# A minibinder against the N-terminal helix and strand of an acyltransferase

Target, an acyltransferase from the Rhizobium/Agrobacterium group: MRALFRRLTSPKGLTLGRKTTAILDGKITGPGHLWFGIQWGTALPLQSNILIRKASEVSVKGDFQIYSGSIFGVGEGARIKLGSGYINNEARISIAGELTIGDDVVIGPQLYMLDQNHHRITGSKPRPKKIVIGNHVWIAARVTILPGVTIGDGCVIGAGSVVTKDIPPGTLWAGNPARYIRDVEWD

Starting binder, 66 residues: MKIRAVIHLKDGSHITYIFDPDEDIDIMDEADDLSYELAEEGKLEYVNYYDDDGDLVMRLAAIFFN

A model of the two together, with the target as the first chain:
Amino acid sequence: MRALFRRLTSPKGLTLGRKTTAILDGKITGPGHLWFGIQWGTALPLQSNILIRKASEVSVKGDFQIYSGSIFGVGEGARIKLGSGYINNEARISIAGELTIGDDVVIGPQLYMLDQNHHRITGSKPRPKKIVIGNHVWIAARVTILPGVTIGDGCVIGAGSVVTKDIPPGTLWAGNPARYIRDVEWD
Amino acid sequence: MKIRAVIHLKDGSHITYIFDPDEDIDIMDEADDLSYELAEEGKLEYVNYYDDDGDLVMRLAAIFFN
Repeated sequence: MRALFRRLTSPKGLTLGRKTTAILDGKITGPGHLWFGIQWGTALPLQSNILIRKASEVSVKGDFQIYSGSIFGVGEGARIKLGSGYINNEARISIAGELTIGDDVVIGPQLYMLDQNHHRITGSKPRPKKIVIGNHVWIAARVTILPGVTIGDGCVIGAGSVVTKDIPPGTLWAGNPARYIRDVEWD
Repeated sequence: MKIRAVIHLKDGSHITYIFDPDEDIDIMDEADDLSYELAEEGKLEYVNYYDDDGDLVMRLAAIFFN
């Protein structure tokens, strides 16, 4: 099973972990490499699902890892740009429009990220709203990112936060909803 | 463990290969070679891969065979 996945997907810049189901109808491009469904050390794999719908594109610039137990759904015609870094176990990511993640990101387990709502406030049509995560961003465990959020470079987001607004560069935010705490640098 | 590879053509037909990816290297290579040939000819729609339990474990669109 794993040898077959490696033969067919690795030349296209994608390595799938054990216990991964993959529906790959869209493109994976760029000079980098996406590892999906991988795990730390000898831990038992969790079921991971990657779905890249037709006419969509995932462009990978550097080495980007998404760990075991995650669901990564890319809707028809969606555009994703990944820099470098990792998203830990059990992420839930569903993108119908656009997502950009920069370089050197560290994202904890159980990220929840959707770029649209399925139901509507009266009088408007649902549309995906682009999500942007900048460079050198640290997102702790169990963070939720709402549609349309931009997280600036160098930010830190505290565990359990719900990010509802754009986050200015170099700042620490936490809470539900997330609020400014202080300016920050991290390594 | 056996994999059932189902090669779906744009005309609605399909071609099936069954192999153990660790033991039946020649059969696996033949399935891959045919998939690449059909994709180059513009005849391949996608390939589905099923495990021993009949569960779909991978689908690759023709663009993965270029």

The site lay at the target's N-terminus. It comprised a helix carrying L4, F5, R7 and L8, a loop containing K12, and a strand that ran through A22, I23 and L24 into a loop at D25 and G26. All the structures and binding outcomes described here were computed, and none was measured.

In the starting model, the binder's strand 4 paired with the target strand, with V57, R59 and A61 making backbone hydrogen bonds to target A22 and L24. Binder I3, F19, M28, Y49 and M58 gathered around target L4, while D29 and D32 on the binder's helix 1 formed salt bridges with target R7. The binder's C-terminal tail reached target K12. Each trial was compared with the parent sequence, meaning the best design up to that point.

## The tail and strand 4

Trial 1 introduced D22E/Y36M/I63V/N66S, and predicted affinity rose. On helix 1, Y36 had made no steady contact, whereas M36 packed against target L8. In the tail, V63 kept the contacts of I63 with target G26 and K27, and S66 kept the backbone hydrogen bond to K12. Loop residue 22 stayed peripheral, grazing target M1 instead of A3. Elsewhere, binder D32 gained a contact with target L8, and F64 one with T9. Closer packing on the target helix may have helped, but no single substitution could be credited. This variant became the parent sequence.

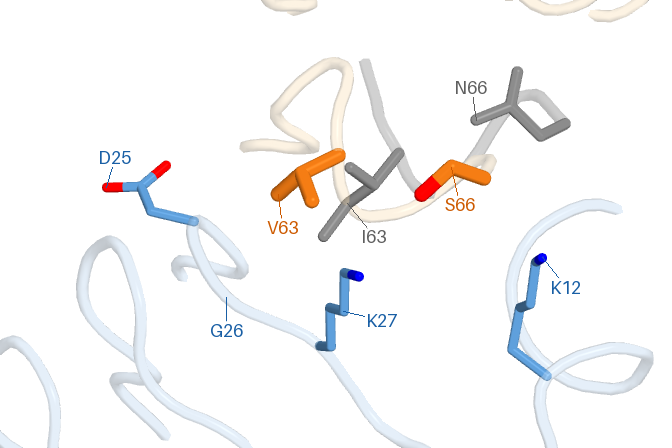
I63V and N66S near target K12, D25, G26 and K27, with old side chains in gray, new ones in orange and target residues in blue. In every panel, a dashed line is a polar contact in that particular model; some don't hold up in repeat predictions, and the text doesn't count them.

With R59Y/A61K/F64R/F65W in trial 2, predicted affinity fell sharply, and the binder could no longer be placed with confidence. In the parent sequence, R59 had packed on target I23 and formed a salt bridge with D25, while A61 lay against D25. In the tail, F64 had rested on target T9, K12 and L24, and F65 had made a backbone hydrogen bond to K12. The substitutions removed the salt-bridging arginine and put a positive charge beside K12 in place of an aromatic ring. Either could have been costly, and the variant was dropped.

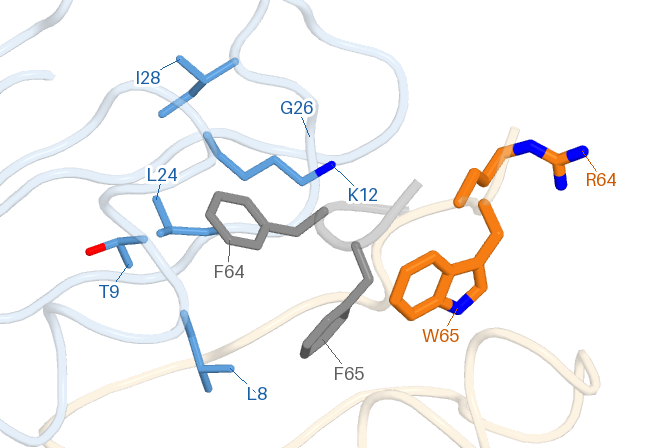
F64R and F65W, laid onto the parent's pose, with target L8, T9, K12, L24, G26 and I28.

Trial 3, L60W on strand 4, left predicted affinity about the same. The leucine had bridged target L8 and L24, and the tryptophan touched only L8. Its neighbours adjusted: binder M58 picked up target L24, F64 exchanged T9 for I28, and V63 lost G26. The interface seemed able to absorb a large ring without profiting from it, so L60 was retained.

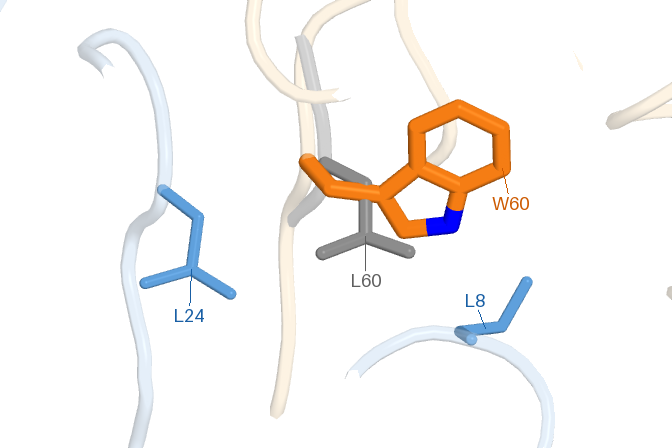
L60W with target L8 and L24.

## Helix 1 and the flanking loops

Predicted affinity fell in trial 4, which combined D32L/L56A. Leucine at binder position 32 packed on target R7 and L8 but could not form the aspartate's salt bridge. In the loop before strand 4, L56 had covered target I23, and the much shorter alanine only brushed T21. New contacts from binder P21 to target A3 and from M58 to L8 did not compensate. The lost charge pair, the lost packing on I23, or both might have been responsible. Neither substitution was kept.

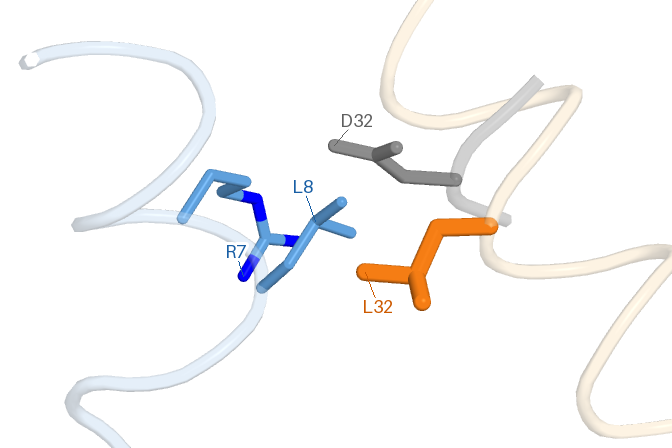
D32L with target R7 and L8.

Trial 5 tested Y49F/R59E/V63E/S66N and gave a steep fall in predicted affinity, with no reliable model of the complex. Binder Y49, on strand 3, had packed on target L4, V63 on G26 and K27, and S66 had bonded through the backbone to K12. Y49F removed only a hydroxyl, and N66 had already been accommodated in the starting design. The glutamates were likelier culprits, especially R59E, which put a negative charge next to its former salt-bridge partner, target D25. The parent sequence stood.

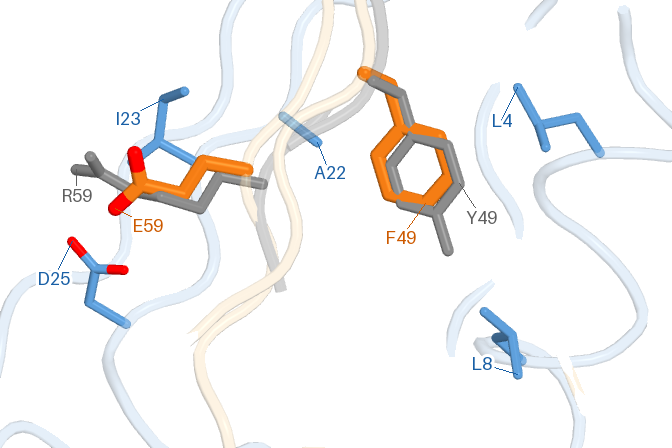
R59E and Y49F, laid onto the parent's pose, with target L4, L8, A22, I23 and D25.

In trial 6, F64L alone caused a large fall in predicted affinity. The phenylalanine had spanned target T9, K12 and L24, whereas the leucine touched P11 and L24. The binder's pose shifted too: L60 reached target P11, while I3 lost M1 and L4, and F19 lost L4. One tail substitution had thus undone packing at the other end of the site. I inferred that the broad, flat ring helped set the binder's orientation in a way that a smaller hydrophobic group could not. F64 stayed.

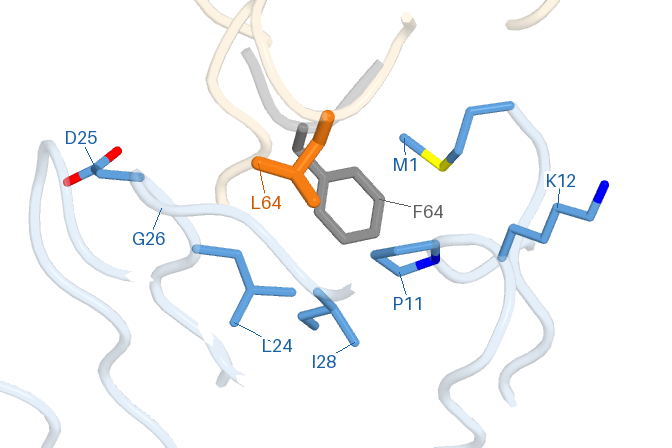
F64L with target M1, P11, K12, L24, D25, G26 and I28.

D29A/F65E, in trial 7, brought predicted affinity far down and left the binding mode uncertain. On helix 1, D29 had held target R7 by a salt bridge and a backbone hydrogen bond, and alanine had no carboxylate to offer. F65 had bonded to target K12 through the backbone, which glutamate could in principle still do, though its charge might have altered how the tail lay. The two effects could not be separated, and the pair was discarded.

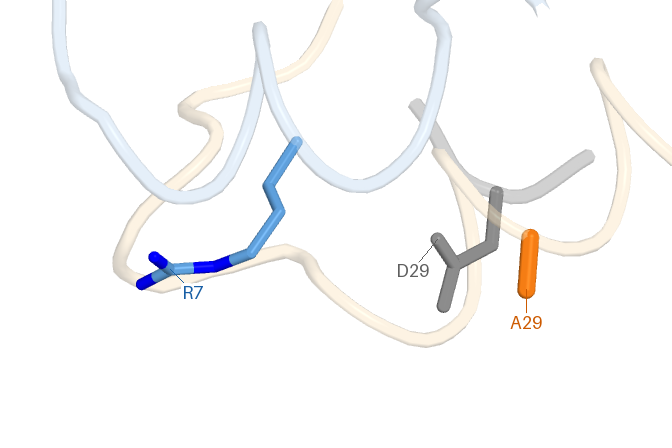
D29A with target R7.

## The middle of strand 4

Predicted affinity was essentially unchanged by L60F in trial 8. The ring kept the leucine's contacts with target L8 and L24 and added F5 and T9. Binder Y49 also gained target F5, M58 gained A22, and F64 gained I28. The contacts did not explain why this wider packing brought no benefit. The parent sequence kept its leucine.

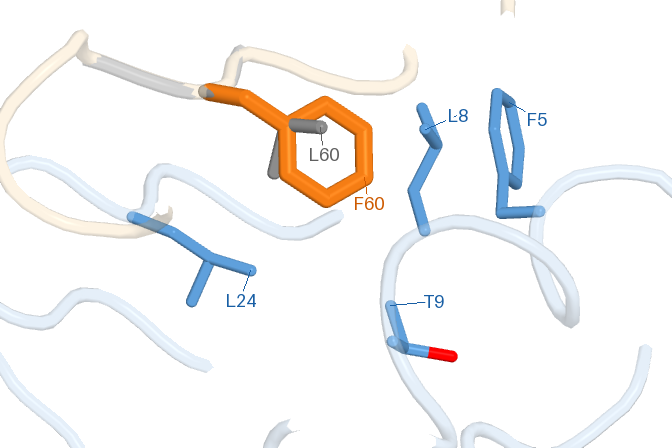
L60F with target F5, L8, T9 and L24.

Trial 9 paired R59D/A61Q, and predicted affinity fell a long way, with no convincing placement of the binder. Both positions had made backbone hydrogen bonds to the target strand and both had contacted target D25. Aspartate could have repelled that residue, and it is also a poor strand former. Glutamine needed more room than the alanine methyl group had occupied. Either might have disturbed the pairing, and neither was carried forward.

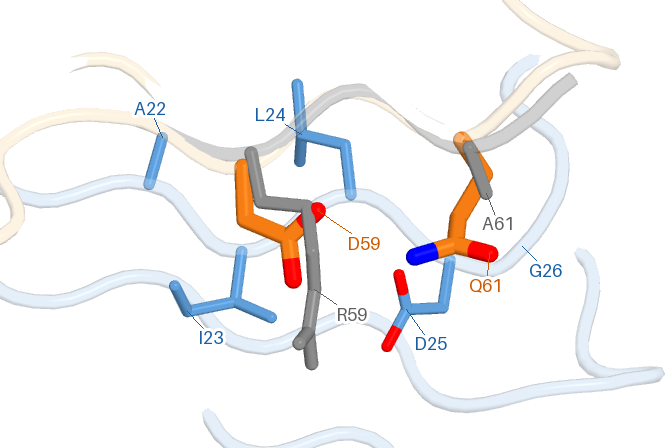
R59D and A61Q, laid onto the parent's pose, with target A22, I23, L24, D25 and G26.

The single substitution L60D in trial 10 produced a severe fall in predicted affinity, and no dependable pose emerged. In the leucine's place, a carboxylate would have sat between target L8 and L24, giving up water for nonpolar neighbours. Since tryptophan and phenylalanine had both been tolerated, this position appeared to need hydrophobic character more than a particular size. L60 remained.

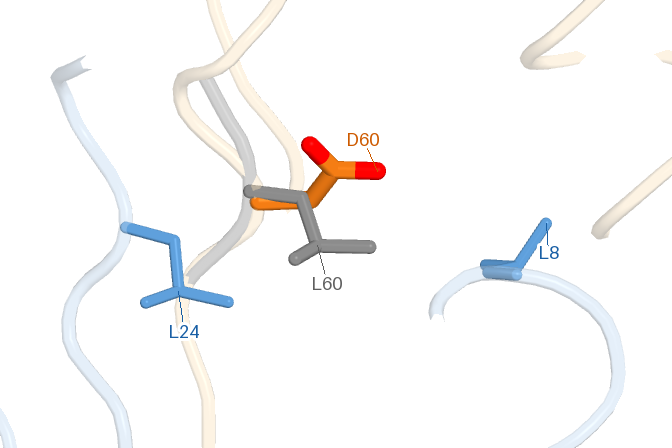
L60D, laid onto the parent's pose, with target L8 and L24.

## The helix contacts and the edges of the strand pair

Trial 11 made D32N/D51K, and predicted affinity rose. Binder N32 still packed on target L8 but gave up the salt bridge with R7. In the loop after strand 3, D51 had made no steady contact, while the longer lysine reached target M1. Binder M58 also gained L8. The added packing or the reduced negative charge could have contributed, and the credit belonged to the pair. The salt bridge from position 32 was evidently dispensable here, which cast some suspicion on L56A in trial 4. This variant became the new parent sequence.

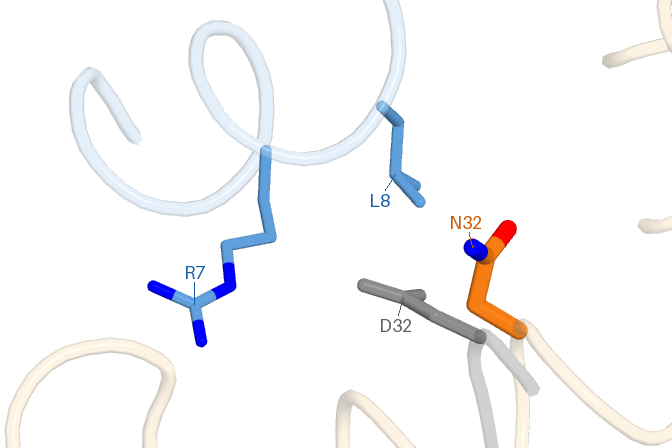
D32N with target R7 and L8.

Predicted affinity fell heavily with V57T in trial 12, and the complex could not be modelled with confidence. The valine, on strand 4, had packed on target M1 while its backbone bonded to A22. Threonine has nearly the same shape but replaces a methyl with a hydroxyl. That suggested a need for a fully nonpolar side chain at this end of the strand pair. V57 was kept.

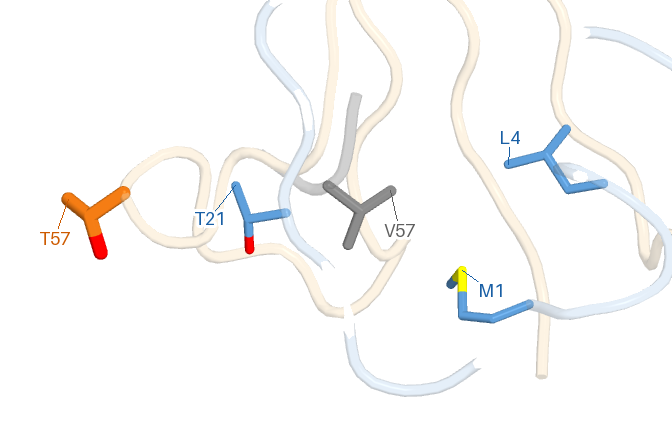
V57T, laid onto the parent's pose, with target M1, L4 and T21.

For F65Q/S66N in trial 13, the result was a large fall in predicted affinity and no trustworthy pose. In this parent sequence both tail residues only grazed target K12, so their contacts did not account for a loss of that size. F65 may have supported the tail's conformation, but it was never changed alone. The variant was set aside.

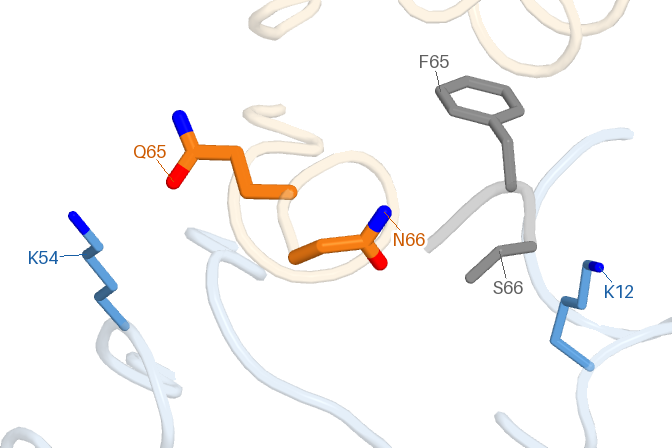
S66N and F65Q, laid onto the parent's pose, with target K12 and K54.

Trial 14 combined N32F/L56A/A61V/F64L, and predicted affinity again fell far, leaving the binder without a well-defined position. Binder N32 had packed on target L8 and A61 on D25, and both were replaced by bulkier groups. L56 had only lightly touched T21 and I23, whereas F64 had contacted L8, T9, K12 and L24. F64L had been very costly by itself in trial 6 and might have sufficed here, so little could be concluded about the others. None was adopted.

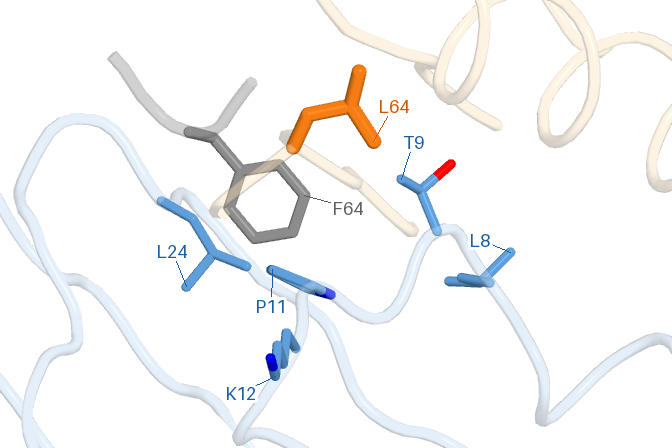
F64L with target L8, T9, P11, K12 and L24.

In trial 15, M36Y restored the original helix 1 residue, and predicted affinity rose. The methionine no longer made a steady contact in this parent sequence, while the tyrosine packed on target K12. An aromatic ring can lie well along the aliphatic part of a lysine, and this apparently outweighed the loss of contacts from binder L60 and F64 to target L8. Y36 had made no such contact in the starting design, so its value probably depended on the surrounding sequence. It was carried into the parent sequence.

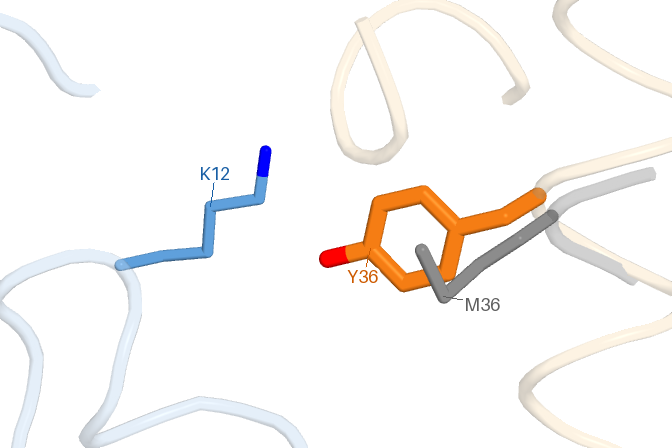
M36Y with target K12.

R59I, in trial 16, sent predicted affinity steeply down, with no credible pose. The arginine had packed on target I23 and bonded through its backbone to A22 and L24, though in this parent sequence it showed no salt bridge to D25. Isoleucine suits strands and nonpolar neighbours, so the contacts alone did not explain the fall. Arginine's reach, or its charge near D25, may have mattered, which would fit the falls in the variants carrying tyrosine, glutamate and aspartate here. R59 was retained.

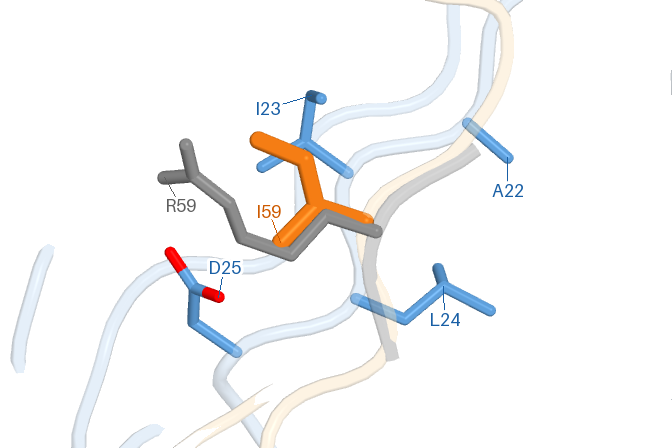
R59I, laid onto the parent's pose, with target A22, I23, L24 and D25.

## The whole interface

The best design came from trial 15 and differed from the start by D22E/D32N/D51K/I63V/N66S. Its predicted affinity was far higher than the starting binder's, and its interface was modelled with confidence.

Final sequence: MKIRAVIHLKDGSHITYIFDPEEDIDIMDEANDLSYELAEEGKLEYVNYYKDDGDLVMRLAAVFFS

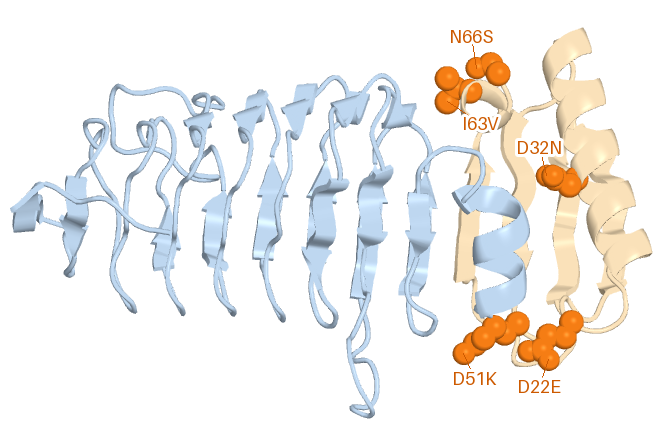
The final complex, with the target in pale blue, the binder in pale orange and side chains that differ from the start as orange spheres.

The predictions favored a binder strand paired with target A22 to L24, carrying nonpolar valine at 57 against M1, arginine at 59 over I23, and a hydrophobic residue at 60 beside L24, where leucine was enough. Around that strand they favored phenylalanine at 64 across target T9, K12 and L24, and, in the final background, tyrosine at 36 against K12. N32 and K51 were favored as a pair. The binder's hydrophobic cluster around target L4 was preserved in the best design, though it was hardly probed.

The clearest things to avoid, according to the predictions, were a hydroxyl at 57, isoleucine in place of R59, a negative charge at 60 and leucine at 64. Every variant that changed binder D29, L56, A61 or F65 also had lower predicted affinity, but always alongside other substitutions. Keeping an acid at 29 for target R7, a leucine at 56 near I23, a small residue at 61 against D25 and phenylalanine at 65 was therefore the cautious choice.